# A minibinder at the surface of AP complex subunit sigma

The binder covers a helical, largely hydrophobic patch of AP complex subunit sigma, with charged side chains and exposed loop backbone around it. The binder is a helical miniprotein of 82 residues. Nothing here has been assayed: all structures and effects on binding are a model's predictions.

Target sequence: MRFMLLFSRQGKLRLQKWFTSMSDREKKKIIRDMTTMVLARQPRSCNFMQWKDLKIVYKRYASLYFCLGVESQENELLALEIIHRYVELLDKYFGNVCELDIIFNFEKAYFILDEFSLNVSVWLMLPALPVGSWLCA

Starting binder: GKEEKEEKNSSKMLKFTKVLKSGDVNKIISEIKKLSKNKSIIQQYPFIKKTLKESLKVLKKDKSKKALKKVKKSFDKAAINQ

Folding the sequences together gives this model.
């Protein structure tokens, strides 16, 4: 995994996590390119795309886009499951998680992502919980 | 210090969003009143000040599920515009 970005449907960045060392210039380019490309996609487009040497996996949950950049050798379907699992954790903590929860408690959302990313294989082995109607919209 | 106060305010907002999701209109009114009077919270989250005031006015007049849905939507809109 290279990065995780959360942004609104208007392109407002809500959370960024970088799993590899990058310059601020490179981070700004990634943020700009991801928000531009993902928001321009048609609603029926698949959740996968290519950007340079990276696989890009994204999913919309209500007003938020979750965008994960992974290495070319990594499994895109597994990356999509990683997004689903992170959203399940947010939903468990906040209860019917909404964008307000992320804005008011972005540090908690970041800590949940940080803890989750350290143990992603363990989280993937846990039974999947039903995603609420908010998360499936 | 400053970080502790901001964390305490974030915890109060967590309580508020849970109350908002509960659908208990009287509790929602009570929480909106508390938040509107808390200068520290308004300073930390100035974007919700107008929505708190307008939502209180709506819910005092109309406690229906339809009115509550409009109030929830107004908070979502305030978040999107933040």
């Amino acid at each position: 995994m290279r990065f995780m970005l959360l942004f609104s449907r208007q392109g407002k960045l809500r959370l960024q996590k970088w799993f590899t060392s990058m310059s601020d210039r490179e981070k700004k380019k990634i943020i700009r390119d991801m928000t531009t490309m993902v928001l321009a996609r048609q609603p029926r487009s698949c959740n996968f795309m290519q950007w340079k040497d990276l696989k890009i996996v994204y999913k919309r949950y209500a007003s938020l886009y979750f965008c994960l950049g992974v290495e070319s050798q990594e499994n895109e379907l597994l990356a999509l499951e990683i997004i689903h699992r992170y959203v399940e954790l947010l939903d468990k903590y906040f209860g019917n998680v909404c964008e307000l929860d992320i804005i008011f408690n972005f540090e908690k959302a970041y800590f949940i992502l940080d803890e989750f990313s350290l143990n992603v294989s363990v989280w993937l082995m846990l039974p999947a919980l039903p995603v609420g109607s908010w998360l499936c919209a | 210090g400053k970080e502790e106060k901001e964390e305490k305010n974030s915890s109060k907002m967590l309580k508020f969003t849970k109350v908002l999701k509960s659908g208990d209109v009287n509790k929602i009114i009570s929480e909106i009143k508390k938040l509107s009077k808390n200068k520290s919270i308004i300073q930390q989250y100035p974007f919700i000040k107008k929505t708190l005031k307008e939502s209180l006015k709506v819910l005092k007049k109309d406690k229906s599920k339809k009115a509550l849905k409009k109030v929830k939507k107004s908070f979502d809109k305030a978040a999107i515009n933040q």

At the start, binder helix 1 runs past target Phe94, Asp101 and Phe104. Helix 4 meets target Ile103 and Phe104, while helix 5 and the tail reach target Leu100, Gln10, Lys12 and Arg14. Each step makes substitutions in the baseline, the best binder design so far, and they carry forward only if they improve it.

## The tail and the Phe104 patch

Step 1 combines Lys18Ile and Gln82Met. Binder Lys18 only grazes target Tyr93 and Phe94, and the backbone of Gln82 hydrogen-bonds to target Lys12. On this prediction, the pair would weaken binding. The variant cannot be placed reliably on the target. Making two polar positions hydrophobic may be unfavorable, but their effects cannot be separated.

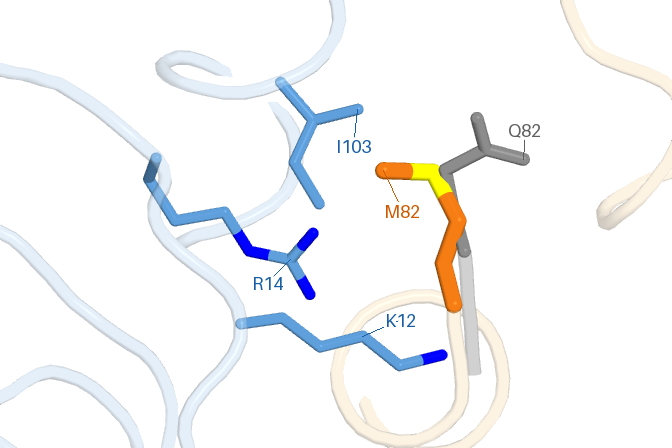
Gln82Met beside target Lys12, Arg14 and Ile103, with the old side chain gray, the new one orange and target residues blue. These views use one predicted model apiece and draw its polar contacts as dashes; some don't hold up in repeat predictions, and the text doesn't count them.

Step 2 makes Gln82Asn alone, shortening the residue whose backbone bonds to target Lys12. The variant is predicted to be the stronger binder and becomes the baseline. Asn82 keeps that bond, while binder Phe47 gains contact with target Leu100 and binder Leu14 loses target Tyr93. A small shift in seating may help, though the contact at position 82 does not explain the gain.

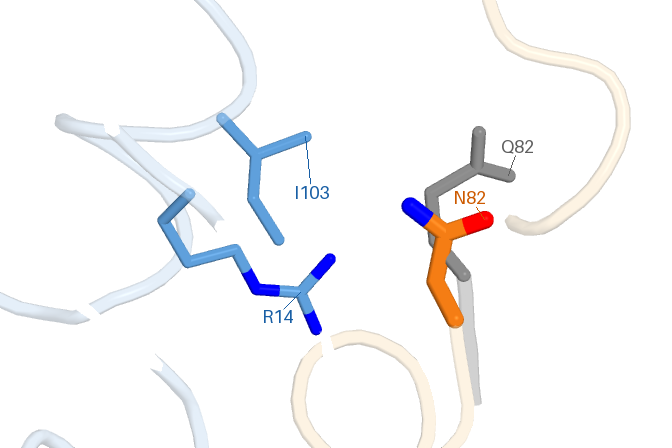
Gln82Asn with target Arg14 and Ile103.

Step 3, Ile48Tyr, changes a helix 4 residue that rests against target Phe104. Predicted binding after the substitution is far weaker. No dependable bound arrangement emerges, perhaps because the larger ring and its hydroxyl do not fit where isoleucine does.

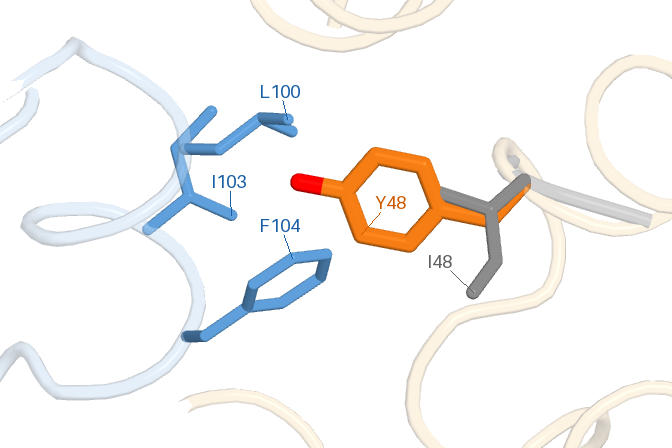
Ile48Tyr laid onto the earlier design's pose, with target Leu100, Ile103 and Phe104.

Step 4 pairs Met13Leu with Asn82Gln. Binder Met13 lies against target Phe104, and Asn82 makes the backbone bond to target Lys12. On this prediction, binding would be about the same, so the baseline stands. Both contacts survive, and Gln82 also touches target Ile103. Binder Leu14 and Lys18 engage target Tyr93, and binder Thr17 reaches target Leu100. Leucine appears to be a workable hydrophobic replacement, but the added contacts bring no net benefit.

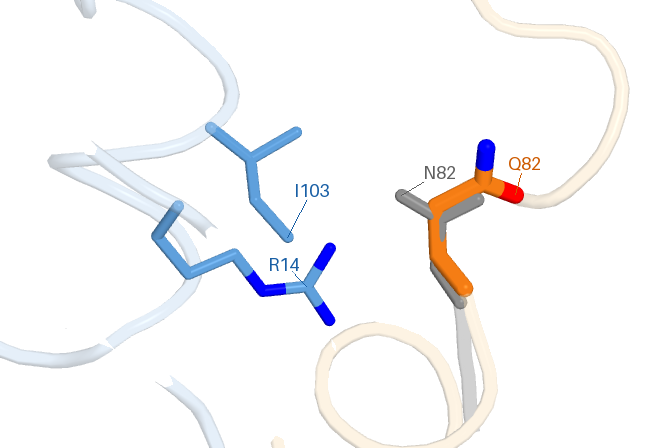
Asn82Gln with target Arg14 and Ile103.

## Helix 5 beside target Arg14 and Leu100

Step 5 combines Asn38Asp, in a loop without lasting target contact, and Ile80Ser, where isoleucine touches target Gln10 and Ser63. The variant is predicted to bind about as well as the baseline and is not kept. Ser80 only brushes target Gln10, Arg14 and Glu99, and binder Leu14 regains target Tyr93. Hydrophobic bulk at position 80 seems dispensable, consistent with its polar surroundings.

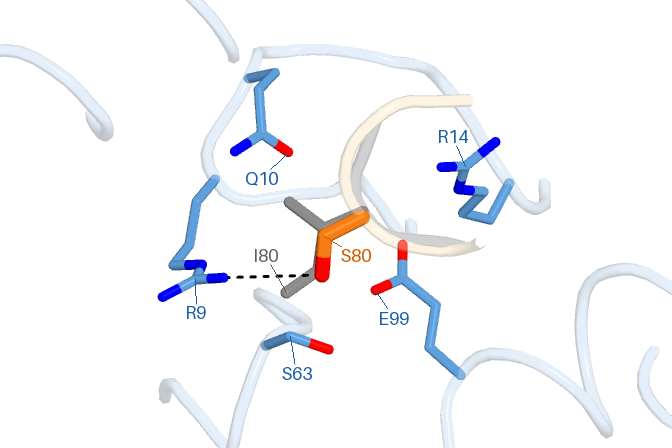
Ile80Ser among target Arg9, Gln10, Arg14, Ser63 and Glu99.

Step 6 makes Ala79Arg and Ile80Ala. Binder Ala79 sits against target Leu100 and bonds through its backbone to target Arg14, while Ile80 meets target Gln10 and Ser63. Computed binding after the pair is far weaker, and the binder's placement becomes uncertain. Since position 80 has already tolerated a small residue, arginine is the likelier cause: it may crowd the site and repel target Arg14.

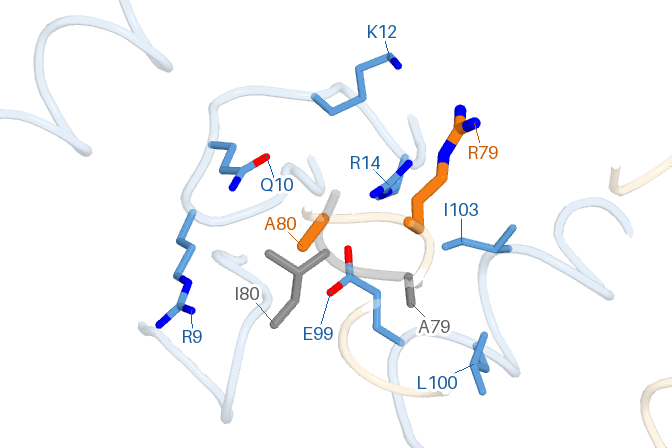
Ala79Arg and Ile80Ala laid onto the earlier pose, near target Gln10, Arg14, Glu99 and Leu100.

Step 7, Phe75Leu, replaces a ring that only skims target Leu100 in the baseline. On this prediction, the substitution would make binding weaker. Leu75 touches the same residue just as lightly, but binder Phe47 loses its own contact with it. The ring may therefore support neighboring binder side chains.

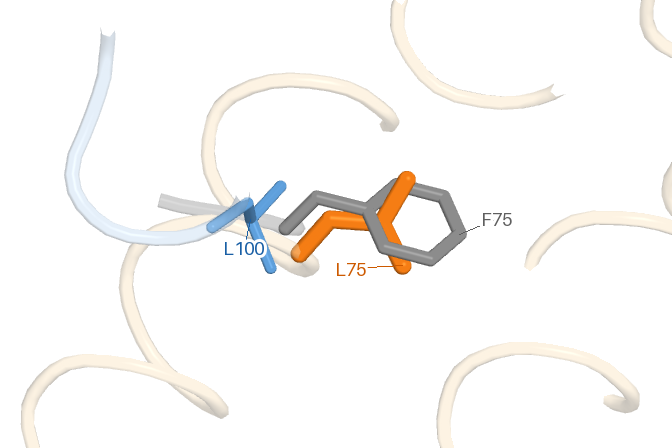
Phe75Leu beside target Leu100.

## Helix 1 and its neighbors across the interface

Step 8 combines Glu7Arg and Leu14Val. Binder Glu7 has no regular partner, and Leu14 leans on target Phe94. The variant is modelled as the weaker binder. Arg7 finds no steady partner either, and Val14 meets target Phe104 and Asn105 instead of Phe94. Binder Tyr45 loses its hydrogen bond to the target Phe104 backbone, and binder Phe47 loses target Leu100. The shorter, β-branched valine may reseat the helix, although its effect is not isolated.

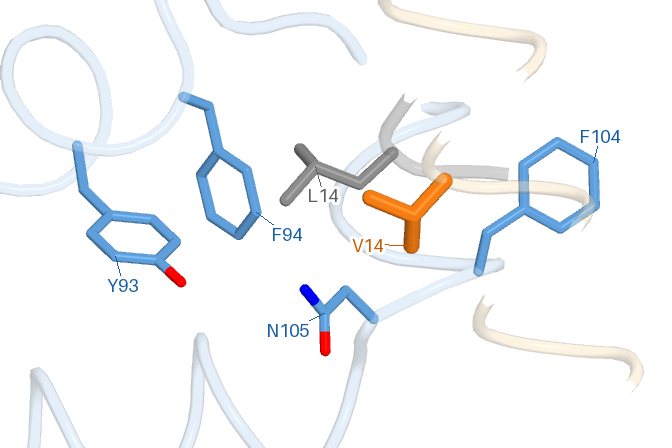
Leu14Val with target Tyr93, Phe94, Phe104 and Asn105.

Step 9 makes Leu14Glu and Phe47Val. Binder Leu14 contacts target Phe94, while Phe47 spans target Leu100, Ile103 and Phe104. Binding after these substitutions is expected to be far weaker. The model finds no convincing complex. A charge against an aromatic surface and the loss of a broad hydrophobic contact could each be responsible.

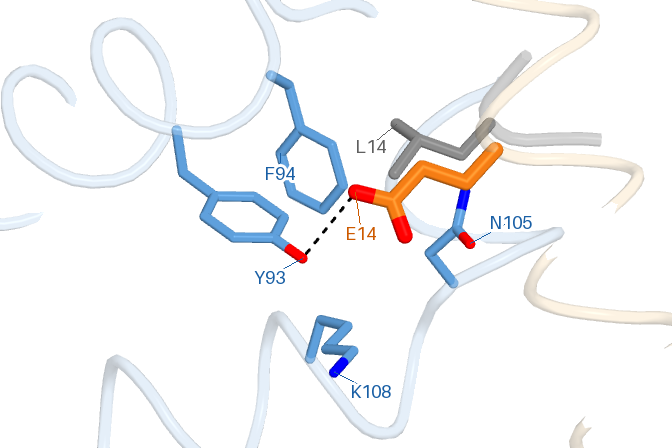
Leu14Glu with target Tyr93, Phe94, Asn105 and Lys108.

Step 10 pairs Thr17Leu with Ile80Asp. Binder Thr17 hydrogen-bonds to target Asp101 and touches Phe104, and binder Ile80 lies against target Gln10 and Ser63. On this prediction, the pair would strengthen binding, and both enter the baseline.

Leu17 gives up the hydrogen bond but covers target Leu100, Asp101 and Phe104. Asp80 keeps contact with target Gln10 and forms a salt bridge to target Arg9, though it sits near the like charge of Glu99. Binder Lys21, Lys72 and Asp76 pick up target Trp134. Meanwhile, binder Lys21 and Tyr45 lose their bonds to the backbone of target Phe94 and Phe104, respectively, and binder Ile48 draws away from Phe104. Wider hydrophobic coverage and the new charge pair plausibly outweigh these losses, but neither substitution can be credited alone.

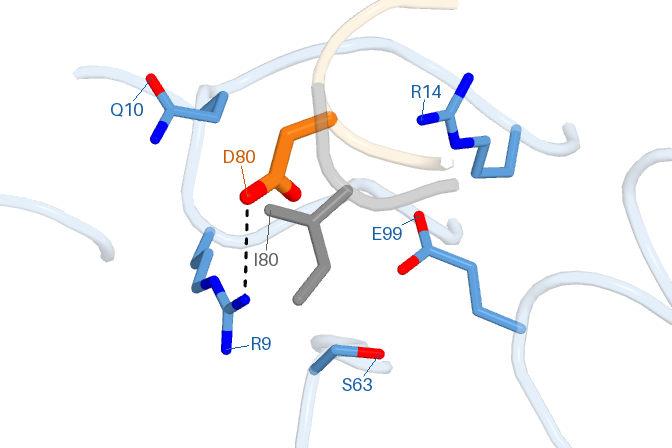
Ile80Asp among target Arg9, Gln10, Arg14, Ser63 and Glu99.

Step 11 combines Lys21Met and Asp76Phe. Binder Lys21 bonds to the backbone of target Gly95 and Asn96 and forms a salt bridge with target Asp101. Both replaced residues touch target Trp134, Asp76 with a hydrogen bond. The variant is predicted to be much the weaker binder. It has no well-defined position on the target. Methionine lacks the charged amine behind lysine's polar bonds, a likely cost, though the new phenylalanine may contribute.

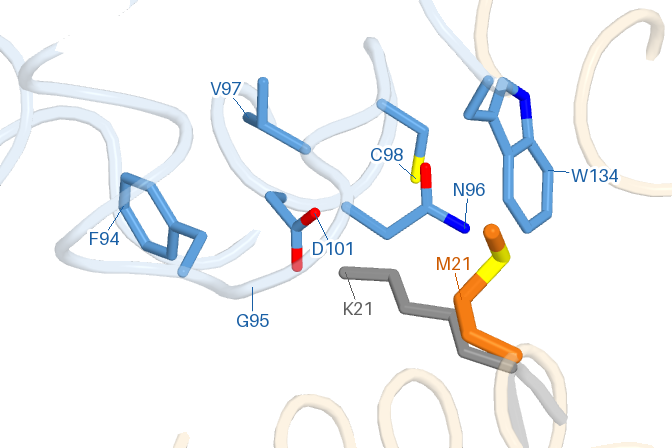
Lys21Met laid onto the earlier pose, near target Gly95, Asn96, Asp101 and Trp134.

## Around target Phe104

Step 12 makes Ile48Val and Asn82Gln. In this baseline, binder Ile48 only grazes target Phe104, and the Asn82 backbone bonds to target Arg14. Predicted binding after the pair is about the same, and neither is kept. Val48 retains the light contact, while Gln82 exchanges the bond for contact with target Ile103. Position 48 seems to accept a smaller aliphatic residue much more readily than tyrosine.

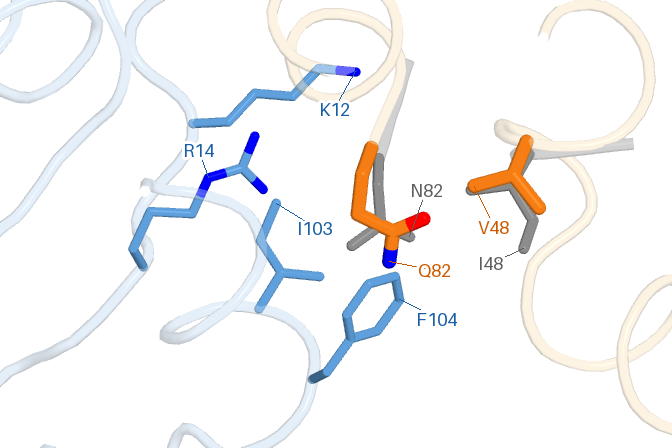
Asn82Gln and Ile48Val with target Lys12, Arg14, Ile103 and Phe104.

Step 13 combines Glu7Arg and Tyr45Phe. Binder Glu7 still lacks a steady partner, and Tyr45 rests on target Phe104. On this prediction, the substitutions would make binding stronger, and both carry forward. Arg7 forms a salt bridge with target Glu107, and Phe45 keeps the ring contact. Binder Ser10 gains a backbone bond to target Asn105, binder Ile48 closes on target Phe104 again, and the contacts with target Trp134 disappear.

The gain may come from the charge pair, from shedding a hydroxyl that no longer bonds to the target, or from both. Arg7 makes no such bridge in step 8, so its value probably depends on how helix 1 sits.

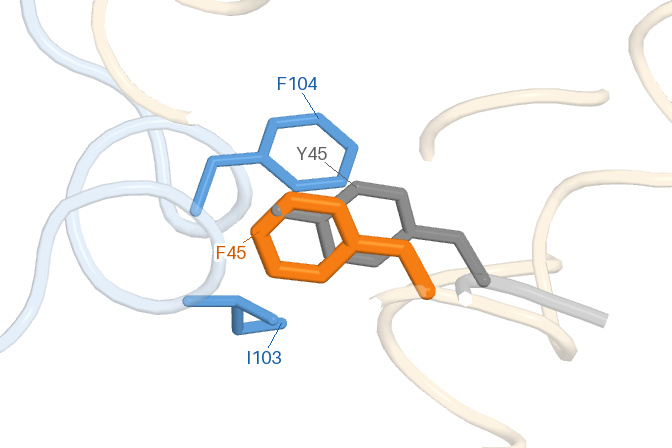
Tyr45Phe beside target Ile103 and Phe104.

## The target's loops and the facing binder helices

Step 14 pairs Asp76Met with Ala79Tyr. Binder Asp76 now has no persistent contact, while Ala79 touches target Glu99 and bonds through its backbone to target Arg14. The variant is computed to be a far weaker binder. Its docking is unresolved. Together with step 6, this suggests little room at position 79, although neither step changes it alone.

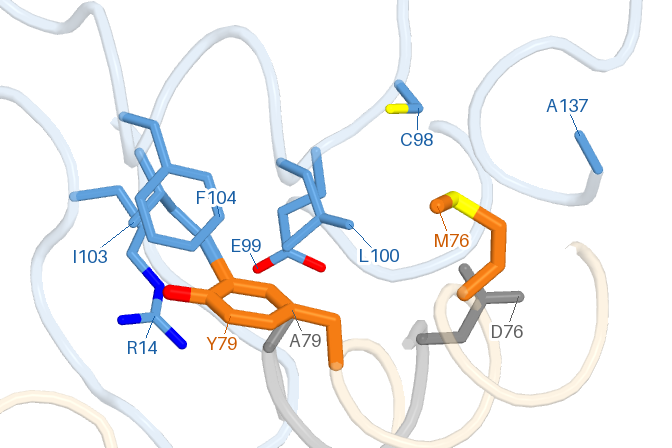
Ala79Tyr and Asp76Met near target Arg14, Cys98, Glu99 and Leu100.

Step 15 makes Ser10Glu and Lys21Phe. Binder Ser10 hydrogen-bonds to the target Phe104 backbone and to Asn105, and binder Lys21 engages target Gly95, Asn96 and Asp101. Modelled binding after the pair is far weaker, with no trustworthy bound geometry. Glutamate cannot donate serine's side-chain hydrogen bond, and phenylalanine cannot replace lysine's charge, so either could explain the loss.

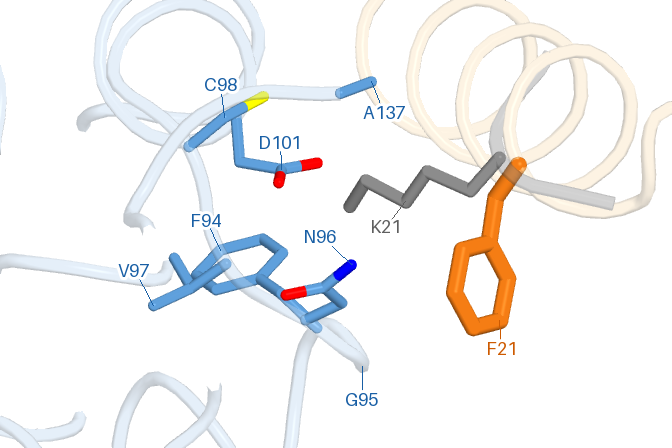
Lys21Phe laid onto the earlier pose, near target Phe94, Gly95, Asn96 and Asp101.

Step 16, Lys18Phe, changes a residue in marginal contact with target Tyr93 and Phe94. On this prediction, it would weaken binding. The new ring makes no lasting contact with the target despite those aromatic neighbors. The contacts do not explain the decline, though step 1 also fares worse with a hydrophobic residue here.

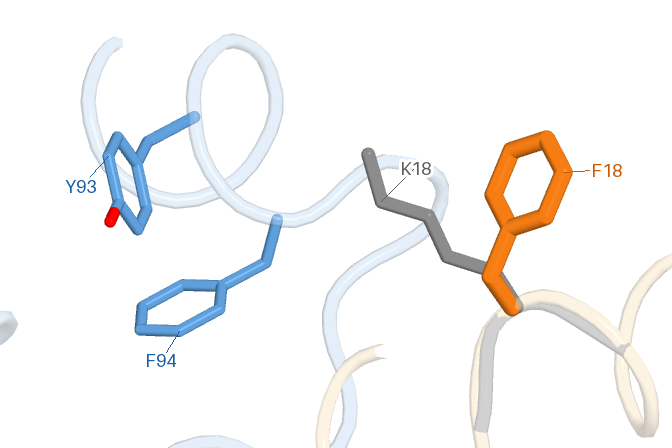
Lys18Phe beside target Tyr93 and Phe94.

Step 17 combines Lys21Met and Asp76Leu. Binder Lys21 links the backbone of target Gly95 and Asn96 to target Asp101, while binder Asp76 has no steady partner. The variant is predicted to bind far more weakly than the baseline. The model cannot settle on a complex. As in steps 11 and 15, loss of the lysine's polar bonds is the likeliest cause, although a second substitution accompanies it each time.

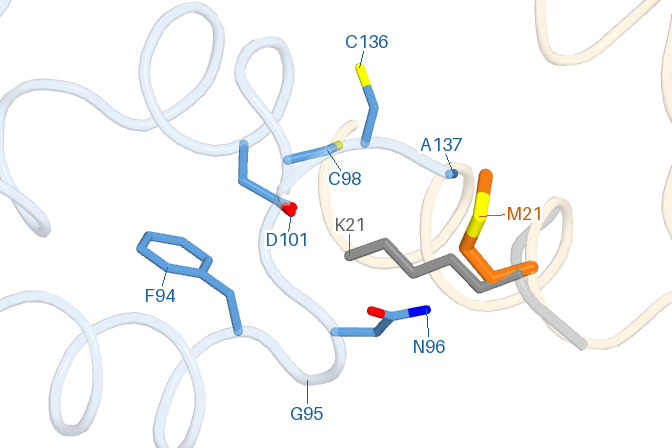
Lys21Met laid onto the earlier pose, near target Gly95, Asn96, Cys98 and Asp101.

## What this surface asks of a binder

The best design is the baseline from step 13, predicted to bind far better than the start. It carries Glu7Arg, Thr17Leu, Tyr45Phe, Ile80Asp and Gln82Asn.

Final binder: GKEEKERKNSSKMLKFLKVLKSGDVNKIISEIKKLSKNKSIIQQFPFIKKTLKESLKVLKKDKSKKALKKVKKSFDKAADNN

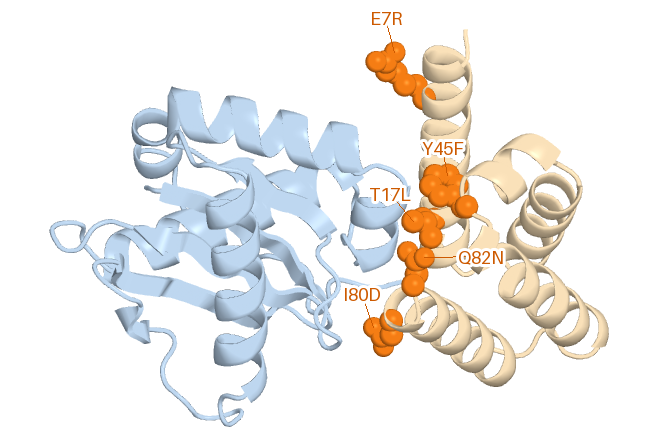
The final complex, with the target pale blue, the binder pale orange and side chains that differ from the start as orange spheres.

The predictions favor a hydrophobic cover over target Leu100, Ile103 and Phe104, supplied by binder Met13, Leu17, Phe45, Phe47, Ile48 and Phe75, with binder Leu14 reaching target Phe94. Leucine at binder position 13 and valine at 48 appear tolerated, whereas tyrosine at 48 and leucine at 75 are disfavored. So are the variants that shorten or charge Leu14, one of which also shrinks Phe47.

Around that center, the predictions favor matched polar groups. Binder Lys21 serves target Asp101 and the Gly95 and Asn96 backbone, binder Ser10 offers a small donor to the target Phe104 backbone, and binder Arg7 pairs with target Glu107. At the binder's other end, they favor a small residue at 79, accept a polar one at 80, and prefer asparagine to glutamine at 82 in the one direct comparison. The changes they argue against at this rim are bulk at 79, a hydrophobic residue at 18 and, most consistently, a hydrophobic replacement for Lys21.